A protein surface crowded with lysine and arginine is awkward to bind. These long, flexible side chains are comfortable in water, and a partner that covers them has to replace that water with suitable charges, hydrogen bonds and packing. Here an antibody Fv faces such a surface on a YafO family toxin, from a type II toxin-antitoxin system of an unclassified Pseudomonas.

Target: MQVDVHPDLESALGSDKATFVTRFCDWKKGDEFGSYFFGKNGGYRTPTLDFPQSQLMHVHLVPLHDVKQLGIWNRLSDRRSRKTSNRVLIYAERSSTQYLLIDILEEADDPHTIANMTTQEDKDMMYAYAAIANCYIESGDILIID

Starting antibody: VH: EVQLVQSGPELKKPGASVKVSCKASGYTDTNPYLNWVRQAPGQGLEWMGWIDTNEGDFTYADDFKGRFVFSLDTSVSTAYLQISSLKAEDTAVYYCERGDDLDNWGQGTLVTVSS VL: DIQVTQSPSSLSASVGDRVTITCITSTDIYSNLNWYQQKPGKVPKLLISGASDLEPGVPSRFSGSGSGTDFTLTISSLQPEDVATYYCLQGYRGLFTFGQGTKVEIK

Structure prediction before any mutation:
Amino acid sequence: MQVDVHPDLESALGSDKATFVTRFCDWKKGDEFGSYFFGKNGGYRTPTLDFPQSQLMHVHLVPLHDVKQLGIWNRLSDRRSRKTSNRVLIYAERSSTQYLLIDILEEADDPHTIANMTTQEDKDMMYAYAAIANCYIESGDILIID
Amino acid sequence: EVQLVQSGPELKKPGASVKVSCKASGYTDTNPYLNWVRQAPGQGLEWMGWIDTNEGDFTYADDFKGRFVFSLDTSVSTAYLQISSLKAEDTAVYYCERGDDLDNWGQGTLVTVSS
Amino acid sequence: DIQVTQSPSSLSASVGDRVTITCITSTDIYSNLNWYQQKPGKVPKLLISGASDLEPGVPSRFSGSGSGTDFTLTISSLQPEDVATYYCLQGYRGLFTFGQGTKVEIK
Repeated sequence: MQVDVHPDLESALGSDKATFVTRFCDWKKGDEFGSYFFGKNGGYRTPTLDFPQSQLMHVHLVPLHDVKQLGIWNRLSDRRSRKTSNRVLIYAERSSTQYLLIDILEEADDPHTIANMTTQEDKDMMYAYAAIANCYIESGDILIID
Repeated sequence: EVQLVQSGPELKKPGASVKVSCKASGYTDTNPYLNWVRQAPGQGLEWMGWIDTNEGDFTYADDFKGRFVFSLDTSVSTAYLQISSLKAEDTAVYYCERGDDLDNWGQGTLVTVSS
Repeated sequence: DIQVTQSPSSLSASVGDRVTITCITSTDIYSNLNWYQQKPGKVPKLLISGASDLEPGVPSRFSGSGSGTDFTLTISSLQPEDVATYYCLQGYRGLFTFGQGTKVEIK
């Protein structure tokens, strides 16, 4: 399994990168609902990608700062139910064995509001993620957008 | 704690449509899934599916794919269940539910379909 | 879809009797099974979550046990106010299936 990390995300993760990538790999190889660190997983309906069988992917992450959400997350994790949070990994799937981790939207970023794309700033951010995903799916290259 | 208030009873003829509403009020610290559950008179509970009130994606149980449509109007904190081409067998109480454990139920909406 | 078989469909017992209701699932759902009580004209009430976790305010005569595919709700000493229909619910992977229900009556 090949898991690439966008340079901007790599900088944000720092020394945590290796552990995060290992957890992502374990999650993708294992039972989708058996990971403590990853919850609800799916593709965004918008923006659409250039490839009809592909979506810009996201997965909810264990909360870091929202104590109430963390409590709910822990209960749902114990039950192997679908967990949700306001902390999200944006990623691209080129194949079942090749992924690009694009960005993490933290609790303070309000990722579900961004994904609704109601403001021009939110649209620009989501279309930038789509551009990175399209490039990676097409060629395996990692597009850098400032 | 979130409170769920559903629209009133509906009497319909076969072939008509109905739209049941479920309005949420109050503060919620639960997961965002709003479930729909059906109970025909004298019968058991049937899970129909859920809609994610944050992201708008949804899942229908197999028996409810087709004539049953979930939707949201986030501006008024209201979820909807629309049933088209009503049949007599659609006569039931329809519950909305939102909670970590299916533990926070609306009061139910009786839909009666008779010719 | 995960199938749930609840038994019995009805039972009649005396006050003070021990009552057991079972649910069997078609696949391993670990501990993701809840028990509900519904009285006529009322919304369902959660009694047990996570197979065995008693909800706040629920009398201690109610207990749940089991994991995997076989689950049991027990009422250790049936009371008149326990006349209701009981349902199990599996919620593995965020998809739900109710058992068909068990109607409990006092004879």

Numbering is sequential along each chain. All structures and binding effects are computed and still need experimental confirmation.

In the starting model, heavy-chain D52, E55 and D57 gather around target K40, while heavy-chain D100 and D101 face a target helix carrying R75 and R79. The light chain mainly meets target R79, R80, D31 and F33. Each round mutates the best design so far, called the reference.

Round 1 combines heavy-chain D57N+D101S with light-chain S49R+Y92F, and is predicted to leave a far poorer binder. In the reference, the two aspartates form salt bridges with target K40, R75 and R79, while the serine and tyrosine hydrogen-bond to target R79 and D31. The variant cannot be placed reliably. Removing acids while adding an arginine beside R79 plausibly spoils the charge match, but no single mutation can be blamed.

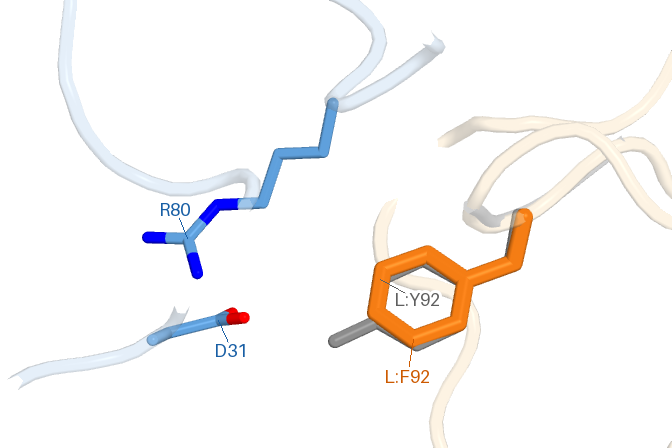
Light-chain Y92F is overlaid on the reference pose, with the old side chain gray, the new one orange, and target D31 and R80 blue. Throughout, dashed lines are the polar contacts of just the one model drawn; the text counts only contacts that most of the models share.

Round 2 brings heavy-chain Y27F+Y33K+D57R+D100L, and the modelled grip is much looser. Y27 only grazes target K68, but Y33 rests against target R82 and T84, and the aspartates pair with target K40 and R75. No dependable structure emerges. Repulsion is a reasonable suspect, since two acids leave and two bases arrive opposite a positive surface.

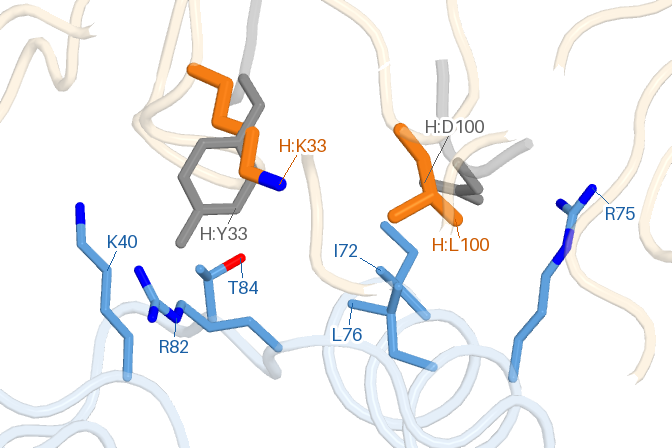
Heavy-chain D100L+Y33K is shown with target K40, I72, R75, L76, R82 and T84.

Round 3 evaluates heavy-chain D52E alone, which is computed to bind far more weakly than the reference. The CDR-H2 aspartate forms a salt bridge with target K40. Glutamate keeps the charge and adds just one methylene, yet the binding pose becomes uncertain. This suggests that the position needs a particular reach as well as a suitable charge.

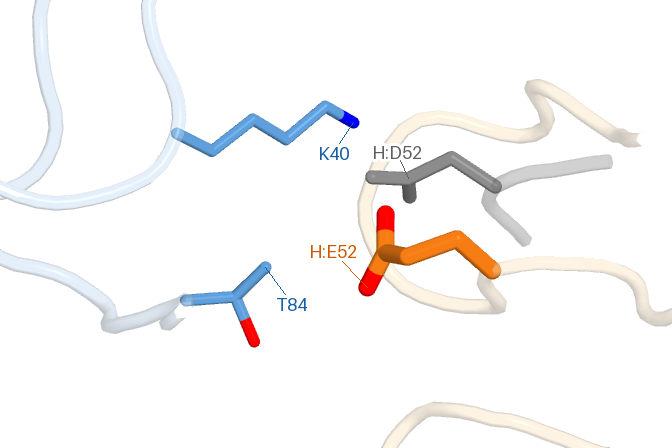
Heavy-chain D52E appears beside target K40 and T84.

In round 4, heavy-chain E55T with light-chain N32W+S49Q+R93Y is expected to make a much poorer binder. The glutamate links target K40, H58 and H60, the asparagine and serine hold target R79, and the arginine pairs with target D31. With so many polar contacts disturbed and no trustworthy new pose, the causes cannot be separated.

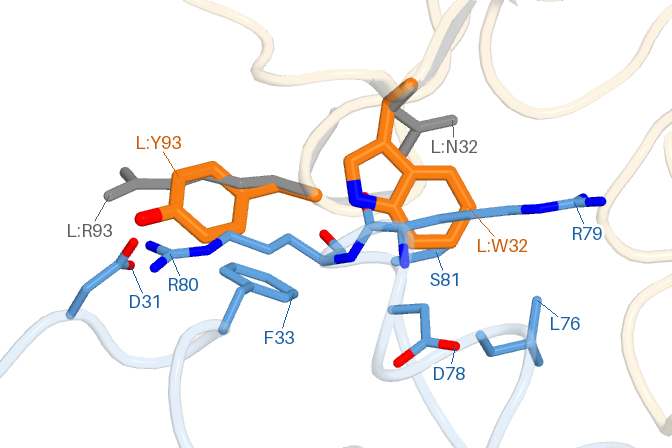
Light-chain R93Y+N32W is overlaid on the reference pose near target D31, F33, R79 and R80.

Round 5 tries heavy-chain D100N, and the predicted hold is far looser. This CDR-H3 aspartate lies against target I72 and forms a salt bridge with R75. Asparagine is nearly the same size but neutral, so the missing charge is the likely cause, although the variant's own contacts are unresolved.

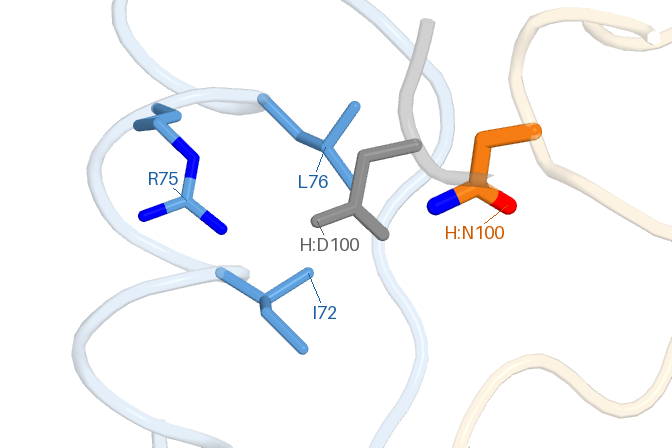
Heavy-chain D100N is shown with target I72, R75 and L76.

Round 6 tests heavy-chain P32R, which is modelled as binding much more weakly. The CDR-H1 proline sits against target T84, and the variant has no convincing pose. Arginine may be too bulky or too positive here, or the loop may depend on proline's rigidity.

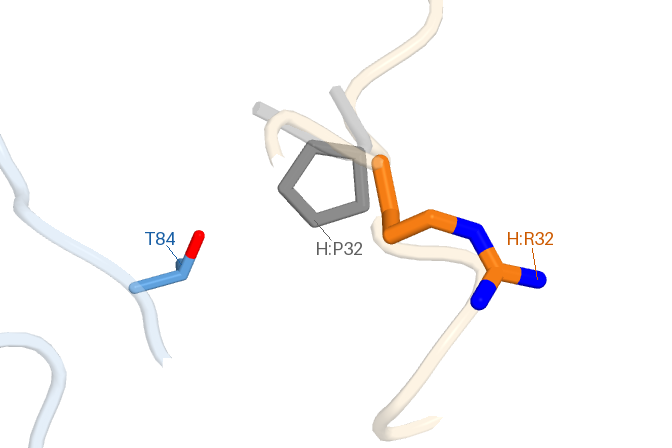
Heavy-chain P32R is overlaid on the reference pose beside target T84.

Round 7 joins heavy-chain D52P to light-chain Y30D+N32W+Y92Q, and the prediction is a far poorer binder. It removes an acid from target K40, replaces both tyrosines lying against target R80, and enlarges a neighbour of target R79. The new arrangement is uncertain, but offering R80 an acid evidently cannot make up for the combined changes. The starting design remains the reference.

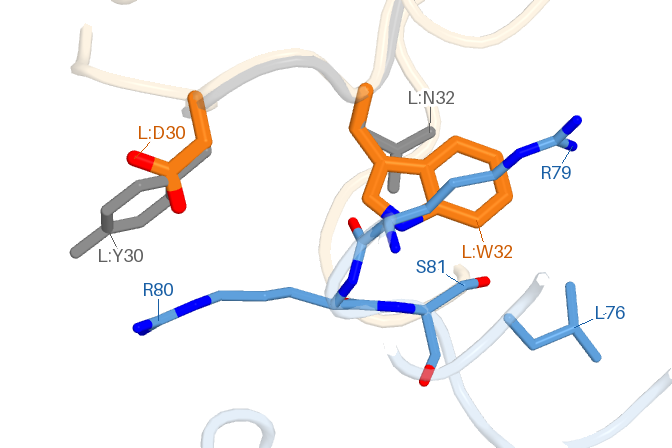
Light-chain N32W+Y30D is overlaid on the reference pose near target L76, R79, R80 and S81.

With light-chain G94N in round 8, the computed grip is about the same as before. The CDR-L3 glycine only skims target S81 and R82, whereas asparagine hydrogen-bonds to S81. However, heavy-chain Y33 and W50 lose their packing against R82, and light-chain R93 loses its backbone hydrogen bond with target R80. Gains and losses seem to cancel, and the mutation is not kept.

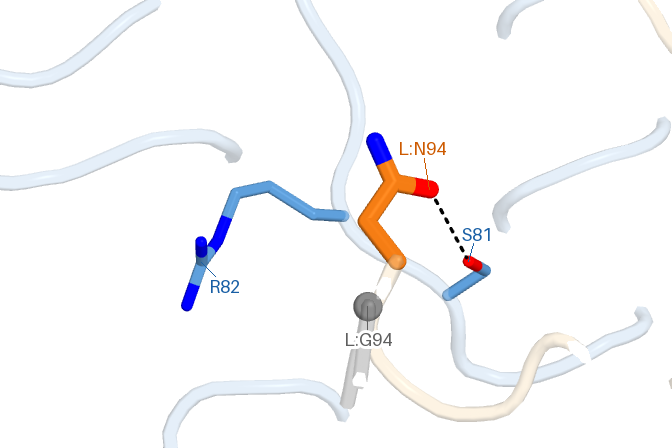
Light-chain G94N appears with target S81 and R82.

Round 9 evaluates light-chain G50F, which is predicted to bind more strongly than the reference. Glycine in CDR-L2 hardly reaches target R79, but phenylalanine packs against it, probably because an aromatic face suits arginine's flat tip and hydrocarbon stem. CDR-H1 also gains hydrogen bonds to target K68, R75 and R82, while heavy-chain N54 loses its packing with target H112. This variant becomes the reference.

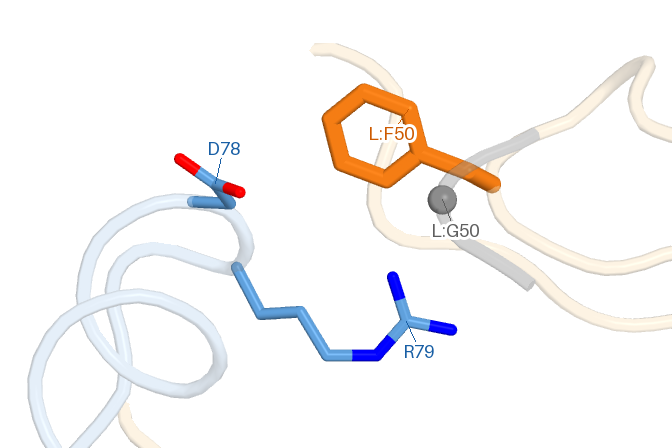
Light-chain G50F is shown beside target D78 and R79.

In round 10, heavy-chain N31Y is expected to give a better binder. The CDR-H1 asparagine touches target L76, while tyrosine spans both I72 and L76, a turn apart on the helix. Covering this hydrophobic patch plausibly outweighs the loss of the CDR-H1 hydrogen bonds gained in round 9. The backbone of light-chain G94 also picks up a hydrogen bond to target S81. The mutation is carried forward.

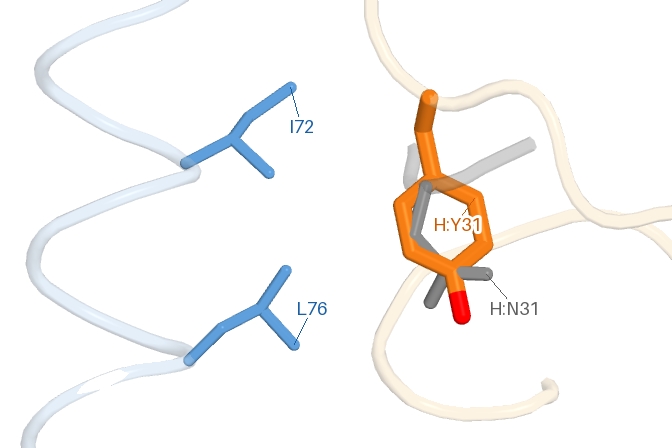
Heavy-chain N31Y appears with target I72 and L76.

Round 11 combines heavy-chain T30N with light-chain F50G+D53I+F96Y, and the modelled grip tightens. Heavy-chain position 30 keeps its contact with target Q69 but lets go of K68. In the light chain, F50G undoes round 9 and gives up packing against target D78 and R79. I53 brushes R79 where the aspartate made no lasting contact, and position 96 has no stable target contact in either form.

Elsewhere, heavy-chain Y31 gains a hydrogen bond to the backbone of target R82, heavy-chain D100 meets target L76, and the light-chain G94 bond disappears. The mutated residues' own contacts do not explain the gain, so the effect may be indirect. All four mutations enter the reference.

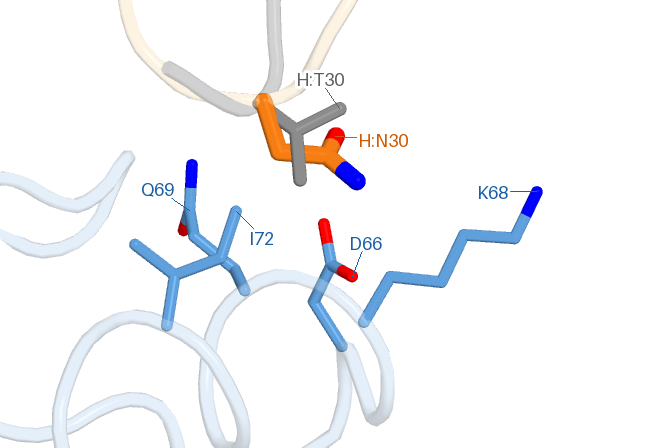
Heavy-chain T30N is shown with target D66, K68, Q69 and I72.

Round 12 tests light-chain R93N, which is computed to bind far more weakly. Asparagine in this CDR-L3 position still touches target F33 and keeps a backbone hydrogen bond to R82, but loses the salt bridge to D31 and the backbone pairing with R80. Hydrogen bonds from heavy-chain Y31 and light-chain N32 vanish too. Even on a basic surface, a positive residue appears valuable where it faces an acid.

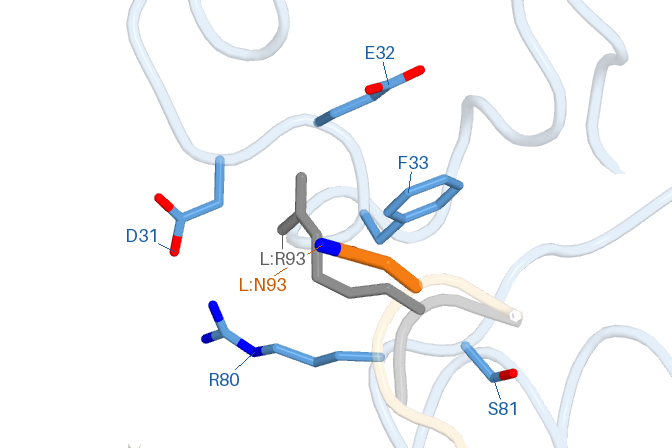
Light-chain R93N appears with target D31, E32, F33, R80 and S81.

In round 13, heavy-chain T53V is predicted to leave binding essentially unchanged. Although this CDR-H2 position lies between interface residues, neither side chain makes lasting contact with the target, which probably explains why swapping a hydroxyl for a methyl matters little. The reference keeps threonine.

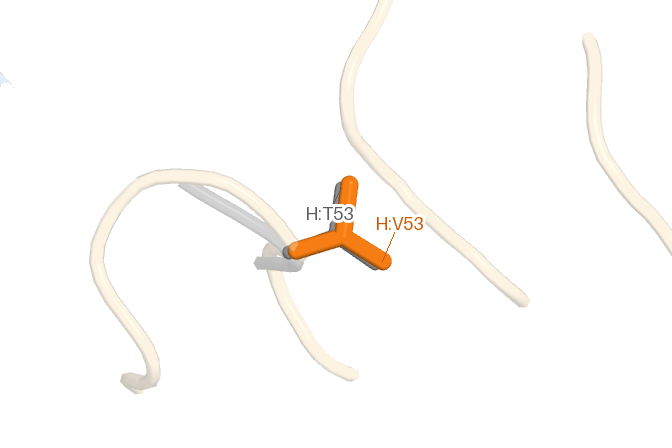
Heavy-chain T53V is shown with no target residue close enough to draw.

Round 14 introduces light-chain Y30F, and the expected grip is neither noticeably tighter nor looser. Both rings lie against target R80. The starting model's hydrogen bond from this CDR-L1 tyrosine is already absent in the reference, so the hydroxyl seems dispensable. Tyrosine stays.

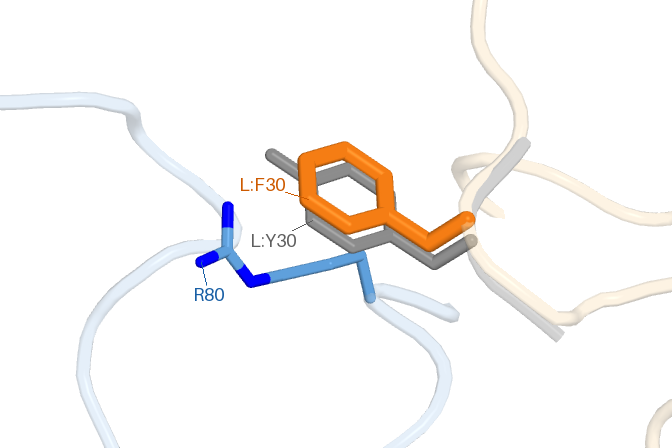
Light-chain Y30F appears beside target R80.

Round 15 evaluates light-chain N32W by itself, and predicted binding is much weaker. Tryptophan preserves asparagine's packing with target R79 and the hydrogen bond to its backbone, and also reaches D78 and R80. Yet heavy-chain Y31 loses its bond to target R82, and heavy-chain D100 leaves target L76. The large ring may nudge the antibody out of position, even while adding local contacts.

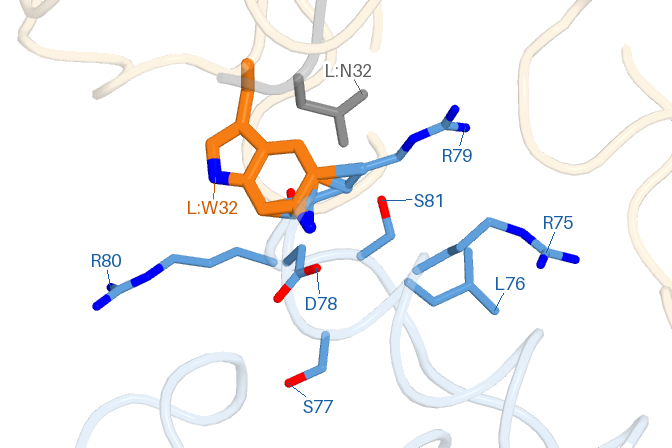
Light-chain N32W is shown with the target stretch from R75 to S81.

In round 16, heavy-chain E55T alone is predicted to make a far poorer binder. The glutamate forms a salt bridge with target K40, hydrogen-bonds to H58 and H60, and rests against H112. The variant yields no reliable pose, and short, neutral threonine presumably cannot sustain that network. The reference stands.

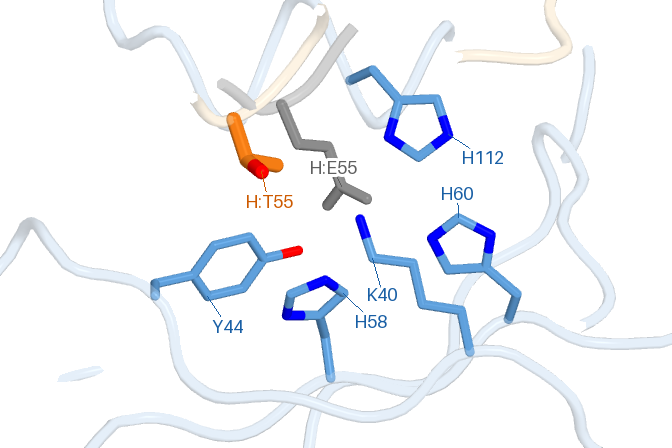
Heavy-chain E55T appears with target K40, Y44, H58, H60 and H112.

The best design overall comes from round 11 and is predicted to bind far better than the start. It carries heavy-chain T30N+N31Y and light-chain D53I+F96Y, with light-chain position 50 back at glycine.

Final antibody: VH: EVQLVQSGPELKKPGASVKVSCKASGYTDNYPYLNWVRQAPGQGLEWMGWIDTNEGDFTYADDFKGRFVFSLDTSVSTAYLQISSLKAEDTAVYYCERGDDLDNWGQGTLVTVSS VL: DIQVTQSPSSLSASVGDRVTITCITSTDIYSNLNWYQQKPGKVPKLLISGASILEPGVPSRFSGSGSGTDFTLTISSLQPEDVATYYCLQGYRGLYTFGQGTKVEIK

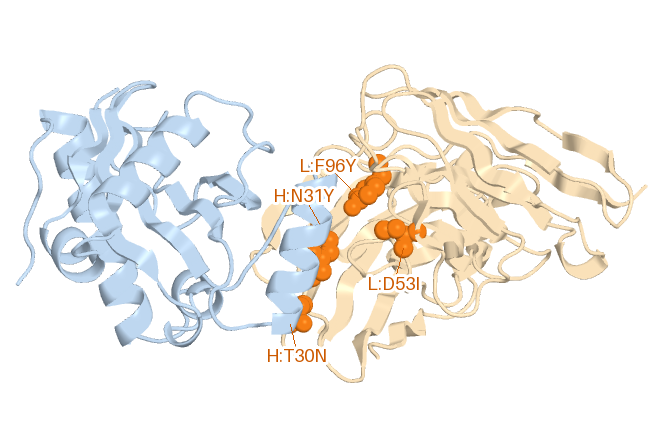
The final complex shows the target in pale blue, the antibody in pale orange, and side chains that differ from the start as orange spheres.

Against this target, the predictions favor precisely placed charges: heavy-chain D52, E55 and D57 around target K40, heavy-chain D100 and D101 opposite target R75 and R79, and light-chain R93 opposite target D31. Single mutations support D52, E55, D100 and R93, while the case for D57 and D101 rests on contacts and combined changes.

Around those charges, the models favor an aromatic ring at heavy-chain 31 over the helix's hydrophobic patch, and accept tyrosine or phenylalanine at light-chain 30. They retain heavy-chain P32, Y33 and W50 against the target loop bearing R82 and T84, and a compact asparagine at light-chain 32. The changes they disfavor are neutralizing the paired charges, lengthening heavy-chain D52, putting arginine at heavy-chain 32, and crowding light-chain 32 with tryptophan.